Designing a minibinder against spermidine N(1)-acetyltransferase

The target is bacterial spermidine N(1)-acetyltransferase: MTTSFLEGERLVLRGLTLEDAEGPYPGWLDDEAVCRGNGHHLFPYGREQAREFIRSTWNDRSAVTLAMVLREGQRHIGNVALQHIHPVHRTAEFAILLGDRECWGKGYGREAGLLLCCHGFRALQLHRVGCGTFEDNGGMRGLARALGMKEEGRRRQAVWKDGRYVDVVEFGVLAEEFFEQFGHQGPKE

The starting design, a minibinder of 63 residues, is the first lead: RSEEYKALKRELDKVNRKYQRYLLYEAPLMSPEEQAAYEDESWRKNFELWDKILAYKKENPDD

This is the structural model for those sequences.
Amino acid sequence: MTTSFLEGERLVLRGLTLEDAEGPYPGWLDDEAVCRGNGHHLFPYGREQAREFIRSTWNDRSAVTLAMVLREGQRHIGNVALQHIHPVHRTAEFAILLGDRECWGKGYGREAGLLLCCHGFRALQLHRVGCGTFEDNGGMRGLARALGMKEEGRRRQAVWKDGRYVDVVEFGVLAEEFFEQFGHQGPKE
Amino acid sequence: RSEEYKALKRELDKVNRKYQRYLLYEAPLMSPEEQAAYEDESWRKNFELWDKILAYKKENPDD
């Protein structure tokens, strides 16, 4: 699992390995607000839970889950995924966890997101990529827009967070819209 | 939308749906070499059709 799957200017995206459970990754999930589709906050999360998740990604054809690794220093800073790949509708849901807080606000989410969405539209030939995020997650909402997504709606009080119910804002982008904005070749292809 | 655009979209849909059926039902029965050959051909057709569609839209921005 040392071979890159997708390569960007500053990032390499690769498959997860069991060695990742020995790094910073499990600690990110202890600090993470509940994201759409994660579900990890009901029980303690540690190395064994991370190993179980990593193994689950190896043969799951309904998702593409990748580690975000900085080229400089080979540091594992986050994970990015296309989830719920639907073969009939040709759709998927974009998810990202940028666990290394020192890497926030530096465009790494956009770089990883463009690489992975381009892969989804080109290699998987998807029609649409969507995502949902908490109404108060300005970073993820900004990222969705940077990926060319349009806001499509709001699921009222859809998640429990920090002692209250919060809305989930939904976004999506179509293959045609994505290629018009970013080109058919993608950022490094 | 023009008939040229619609025809390109129909051809693209055929390529994309055939590819999804391949991924779901056919790929598990193939060798890695056979998979690569099929995928390369599907990607080539998909790429050519998208090039034509995007070129049409660039030349017809309000269509």
């Amino acid at each position: 699992m040392t071979t890159s799957f997708l390569e960007g200017e500053r990032l390499v995206l690769r498959g997860l390995t069991l060695e990742d459970a020995e790094g910073p990754y499990p600690g990110w999930l202890d600090d993470e607000a509940v994201c759409r589709g994660n579900g990890h906050h009901l029980f303690p999360y540690g190395r064994e839970q991370a190993r179980e998740f990593i193994r689950s990604t190896w043969n799951d054809r309904s998702a593409v889950t990748l580690a975000m690794v900085l080229r400089e220093g080979q540091r594992h800073i986050g994970n990015v995924a296309l989830q719920h790949i639907h073969p009939v509708h040709r759709t998927a849901e974009f998810a990202i966890l940028l666990g290394d807080r020192e890497c926030w606000g530096k465009g790494y989410g956009r770089e990883a997101g463009l690489l992975l969405c381009c892969h989804g539209f080109r290699a998987l030939q998807l029609h649409r990529v969507g995502c949902g995020t908490f109404e108060d997650n300005g970073g993820m909402r900004g990222l969705a827009r940077a990926l060319g997504m349009k806001e499509e709606g709001r699921r009222r009080q859809a998640v429990w967070k920090d002692g209250r119910y919060v809305d989930v804002v939904e976004f999506g982008v179509l293959a045609e819209e994505f290629f018009e904005q970013f080109g058919h070749q993608g950022p490094k292809e | 939308r023009s008939e040229e655009y619609k025809a390109l979209k129909r051809e693209l849909d055929k390529v994309n749906r055939k590819y999804q059926r391949y991924l779901l039902y056919e790929a598990p029965l193939m060798s890695p070499e056979e998979q690569a050959a099929y995928e390369d051909e599907s990607w080539r057709k998909n790429f050519e059709l998208w090039d034509k569609i995007l070129a049409y839209k660039k030349e017809n921005p309000d269509d």

The site on the target includes the loop residues R61, P87 and V88, the strand residue R90, the stretch from F121 to Q125, and a helix bearing E176, F179 and E180, with H184 just beyond. The binder meets it with two helices. Throughout, R61 and all higher-numbered residues belong to the target, and lower numbers to the binder. All structures and outcomes here are computational predictions, judged at the interface, and none is measured.

Round 1 tries Y19F/Q20R in the binder's first helix. Y19 lies against A123, L124 and Q125 and hydrogen-bonds to the A123 backbone, while Q20 touches P87 and R90 and bonds to the L124 backbone. Is any binding benefit predicted? None, the pair is a liability. The variant cannot be placed reliably on the target, so its contacts are unknown and neither mutation can be singled out.

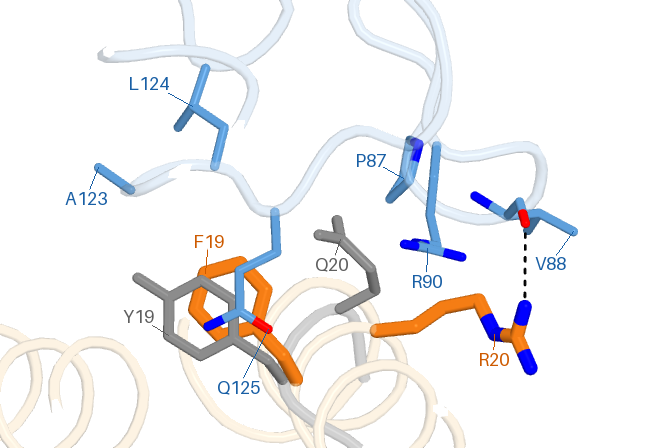
Y19F/Q20R is shown near P87, R90, A123 and L124, with old side chains gray, new ones orange and target residues blue. Only one of the repeated predictions is pictured each time, with dashes for its possible hydrogen bonds; the text counts only contacts that most of the models share.

Round 2 tries Y5W/F47I. Y5 hydrogen-bonds to the target's E176, and F47, in the second helix, rests on H184. Where does this variant land relative to the current lead? Below it, by prediction, with no dependable binding geometry. Losing the tyrosine hydroxyl, a good partner for a carboxylate, may contribute.

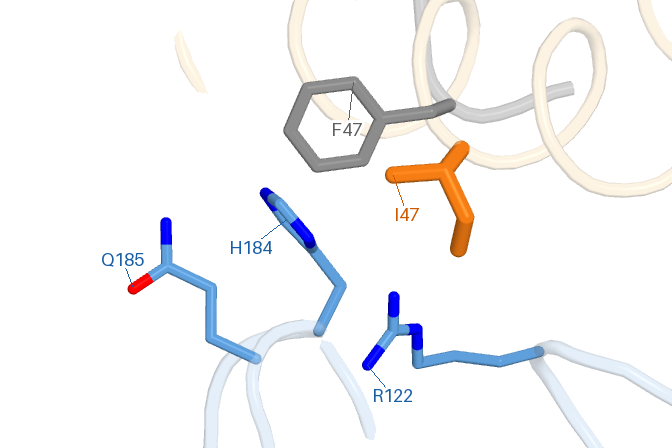
F47I is shown with target R122, H184 and Q185.

Round 3 tries N16T/L23A in the first helix, where N16 leans on the target's R90 and L23 grazes R61. True or false: these mutations weaken predicted binding. True, and how the variant would sit is uncertain. Threonine branches close to the backbone and may fit poorly here, though the trimmed leucine could also matter.

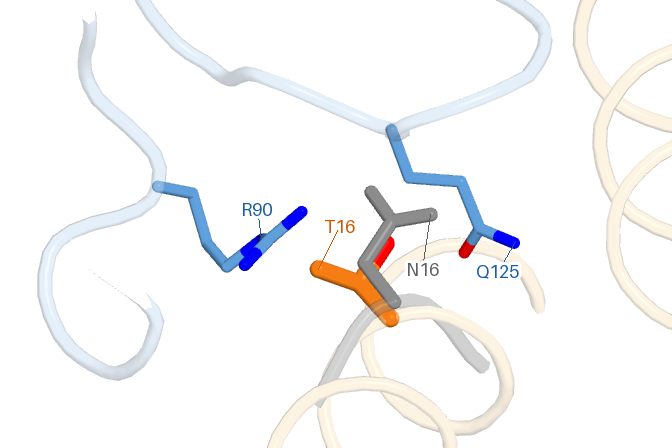
N16T is shown with target R90 and Q125.

Round 4 tries N16Q/L23E, replacing the same neighbors of R90 and R61. Where does this variant stand against the current lead in predicted binding? Behind it, again without a trustworthy placement. The site may prefer asparagine at 16, leucine at 23, or both.

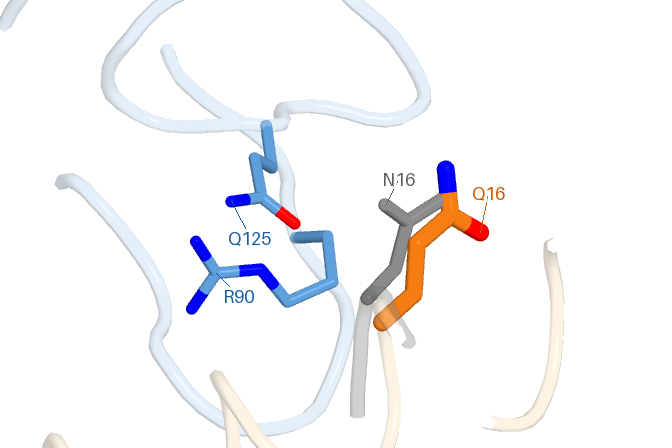
N16Q is shown with target R90 and Q125.

Round 5 tries V15T/L54F. V15 brushes the target's Q125, and L54, in the second helix, sits against F179 and H184. Does binding stand to gain? No benefit and no harm are predicted, so the starting design stays. T15 still brushes Q125, and F54 adds contact with E176 and E180, but the binder's K57 stops resting on E176. The larger ring may simply trade one contact for another.

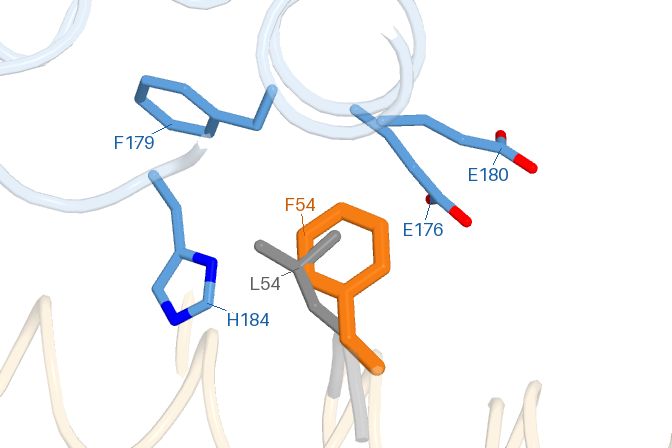
L54F is shown with target E176, F179, E180 and H184.

Round 6 tries Y5S/F47V, at the positions that meet the target's E176 and H184. Where does it land relative to the current lead? Far below it, in the prediction, and no reliable complex emerges. Serine is probably too short to reach E176 as tyrosine does, but both rounds that replace Y5 also change F47, so the cause remains open.

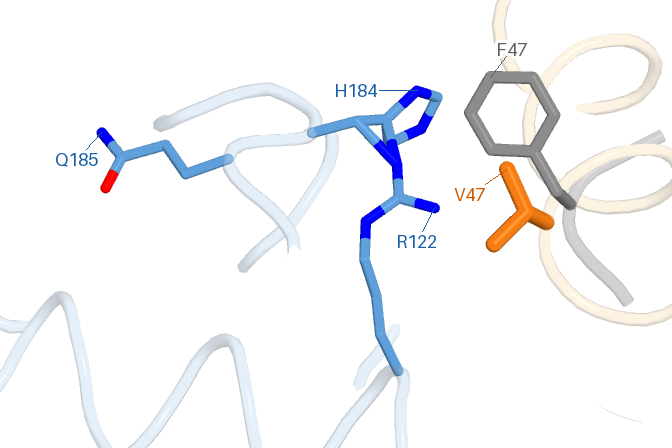
F47V is shown with target R122, H184 and Q185.

Round 7 tries W43E/F47S in the second helix. W43 lies on the target's A123 and hydrogen-bonds to its backbone, while F47 touches H184. True or false: the pair makes a weaker binder. False, it is predicted to bind more strongly and becomes the current lead. E43 touches R122 and A123 and forms a salt bridge with R122, to which S47 also hydrogen-bonds. N16 gains hydrogen bonds to R90 and Q125, while Y19 and Q20 lose theirs to the target backbone. Polar partners plausibly suit R122 better than the aromatic rings do.

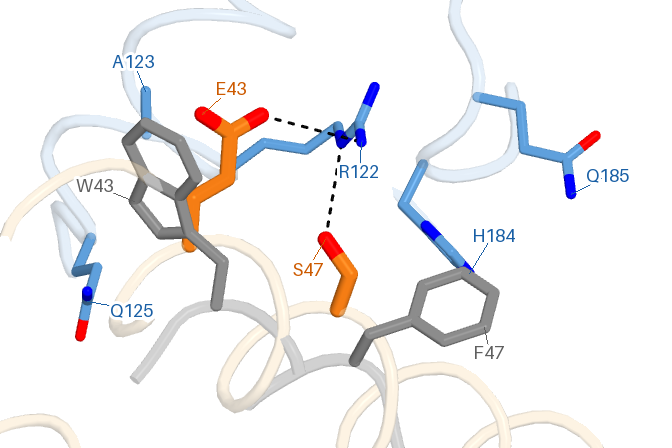
W43E/F47S is shown with target R122, A123, Q125 and H184.

Round 8 tries E43L/N46A. E43 pairs with the target's R122, and N46, a helical turn away, rests on Q125 and hydrogen-bonds to the backbone of F121 and R122. Can you place this variant against the current lead? Its predicted binding falls far behind. L43 touches R122 without a salt bridge, A46 hardly reaches Q125, and N16 loses its new hydrogen bonds. The likely cost is a dismantled polar network that neither nonpolar side chain can rebuild.

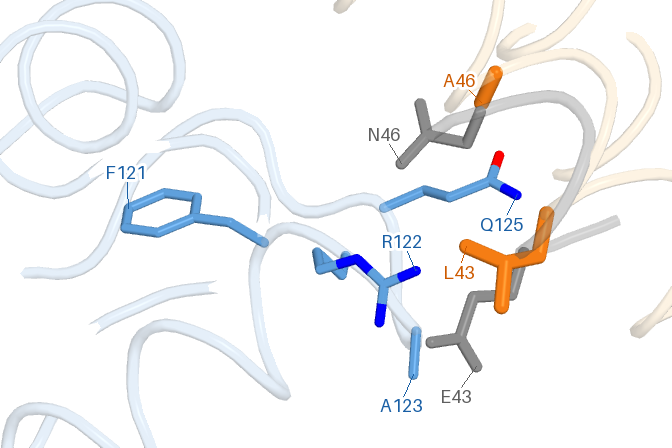
E43L/N46A is shown with target F121, R122, A123 and Q125.

Round 9 tries L54M/K58R, late in the second helix. L54 now touches the target's F179 and E180, and K58 has no lasting contact. Is there any binding benefit? Yes, a predicted one, and both mutations carry forward. M54 keeps the same partners and R58 finds no steady one, so the local contacts do not explain the gain. Elsewhere, Q20 now bonds to the backbone of P87 and V88, and the binder's D51 takes over from E43 in the salt bridge to R122, suggesting a subtly better fit.

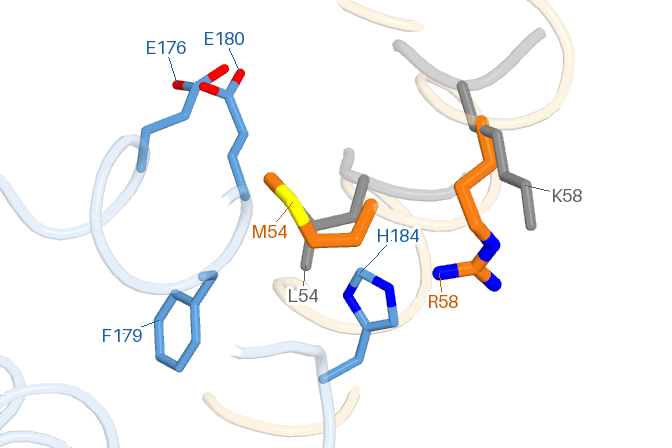
L54M/K58R is shown with target E176, F179, E180 and H184.

Round 10 tries A27L/L29D, at first-helix positions that make no consistent contact with the target. Where does the variant land relative to the current lead? Above it, by prediction, so it takes over. L27 just reaches the target's R61, D29 has no regular partner, and the binder's L24 gains contact with V88. That added hydrophobic packing may help, as may a charged residue at a position that probably faces water.

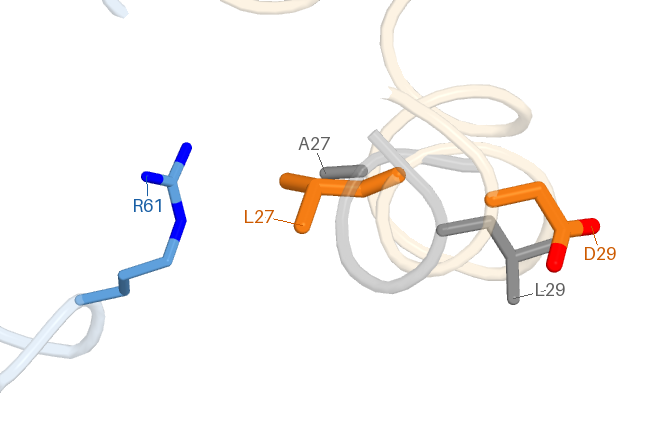
A27L/L29D is shown with target R61.

Round 11 tries Y19F/E39L. Y19 lies against the target's L124 and Q125, and E39, in the second helix, forms a salt bridge with R61. True or false: binding is expected to weaken. False, it barely shifts, and the current lead stays. F19 keeps the tyrosine's contacts, while L39 lets go of R61. Unless opposing effects cancel, neither the hydroxyl nor this salt bridge seems to add much.

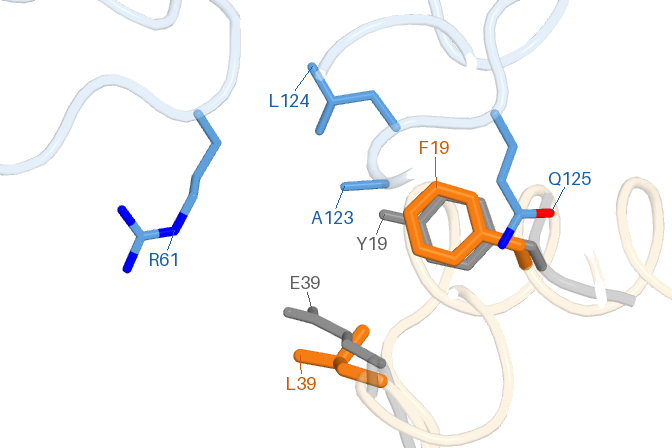
Y19F/E39L is shown with target R61, L124 and Q125.

Round 12 tries E43P/S47G. E43 rests on the target's A123, and S47 touches and hydrogen-bonds to R122. Where does this variant stand in predicted binding? Far behind the current lead. P43 still meets A123, but G47 only skims R122. The bond from N16 to R90 disappears, along with the S42 backbone bond to Q125 and Y19's contact with L124. Proline and glycine both tend to destabilize helices, which could explain such widespread losses.

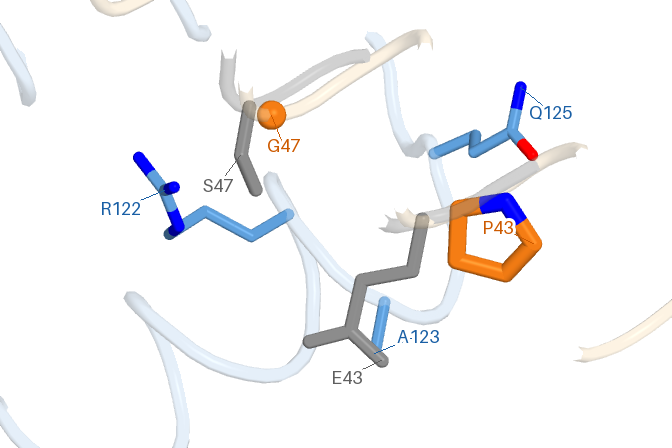
E43P/S47G is shown with target R122, A123 and Q125.

Round 13 tries K9A/R58K. K9, in the first helix, forms a salt bridge with the target's E176, and R58 by now grazes H184. Does the pair offer any binding benefit? None, it is a predicted liability. Neither A9 nor K58 holds a contact with the target. The missing charge pair is the likelier cause, although the reversal at 58 may share in it.

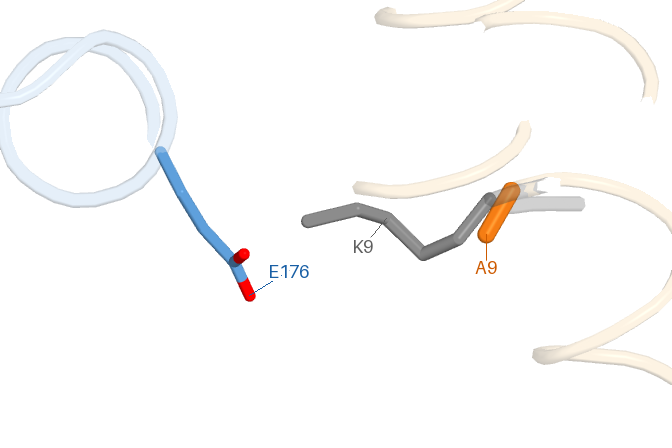
K9A is shown with target E176.

Round 14 tries Y19F/L27W. Y19 sits on the target's L124 and Q125, and L27 makes glancing contact with R61. Where does this variant land relative to the current lead? It is predicted above it, and both mutations are kept. F19 holds the same partners, while W27 settles against R61. E43 regains contact with R122, and E39 loses its salt bridge to R61. A broad aromatic ring suits arginine's flat, charged end, so W27 is a plausible source of the gain, though it is never tested alone.

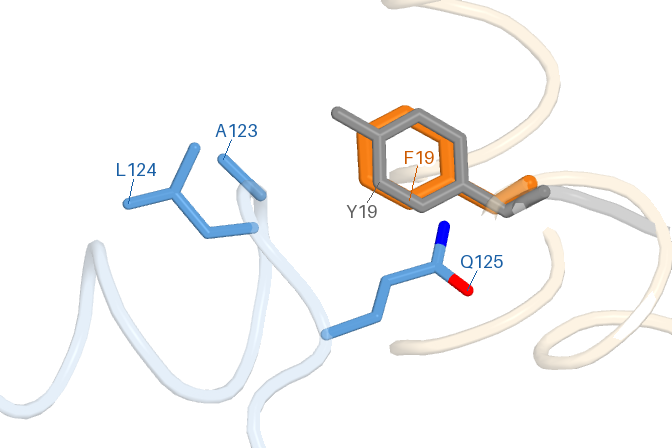
Y19F is shown with target A123, L124 and Q125.

Round 15 tries N46D/M54L. N46 bonds to the target backbone at F121 and R122 and touches Q125, while M54 lies on F179 and E180. Can you say where the variant stands against the current lead? Far behind, in predicted binding. L54 keeps the same neighbors and D46 still touches Q125, but the backbone bonds vanish, the binder shifts, and D51 parts from R122. Aspartate cannot donate hydrogen bonds to backbone carbonyls as asparagine can, a likely reason that also fits alanine in round 8.

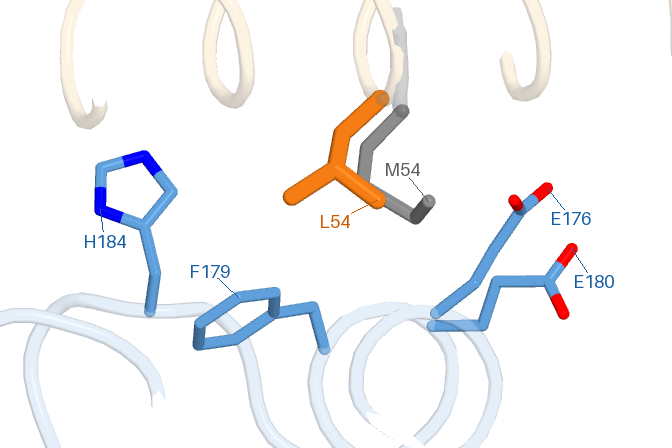
M54L is shown with target E176, F179, E180 and H184.

The best design overall comes from round 14 and carries Y19F/A27W/L29D/W43E/F47S/L54M/K58R. It is predicted to bind far better than the start, with a confidently modelled interface. Its sequence is: RSEEYKALKRELDKVNRKFQRYLLYEWPDMSPEEQAAYEDESERKNSELWDKIMAYKRENPDD

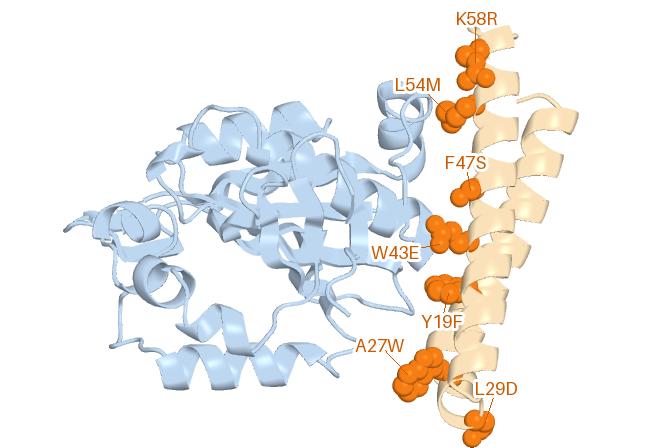
The whole final complex is shown with the target pale blue, the binder pale orange and the side chains that differ from the start as orange spheres.

The predictions favor a polar center on the binder. Asparagine at 46 bonds to the target backbone at F121 and R122, while serine at 47 and aspartate at 51 engage R122, with glutamate at 43 alongside. Asparagine at 16 bonds to R90 and Q125, serine at 42 to Q125, and glutamine at 20 to the backbone of P87 and V88.

Around that center, they favor nonpolar packing: an aromatic ring at 19 against L124 and Q125, leucines at 23 and 24 on the P87 and V88 loop, tryptophan at 27 on R61, and tryptophan at 50 and methionine at 54 against F179. The target's acidic E176 and E180 are met by lysines at 9 and 57, with tyrosine at 5 also bonding to E176.

Because the mutations come in pairs, the cautions about single positions are inferences. The predictions argue against proline and glycine within the second helix, against replacing the amide side chains at 16, 20 and especially 46, and against removing the partners of E176 at 5 and 9. Extra bulk at 54 and a salt bridge from 39 show no clear predicted benefit.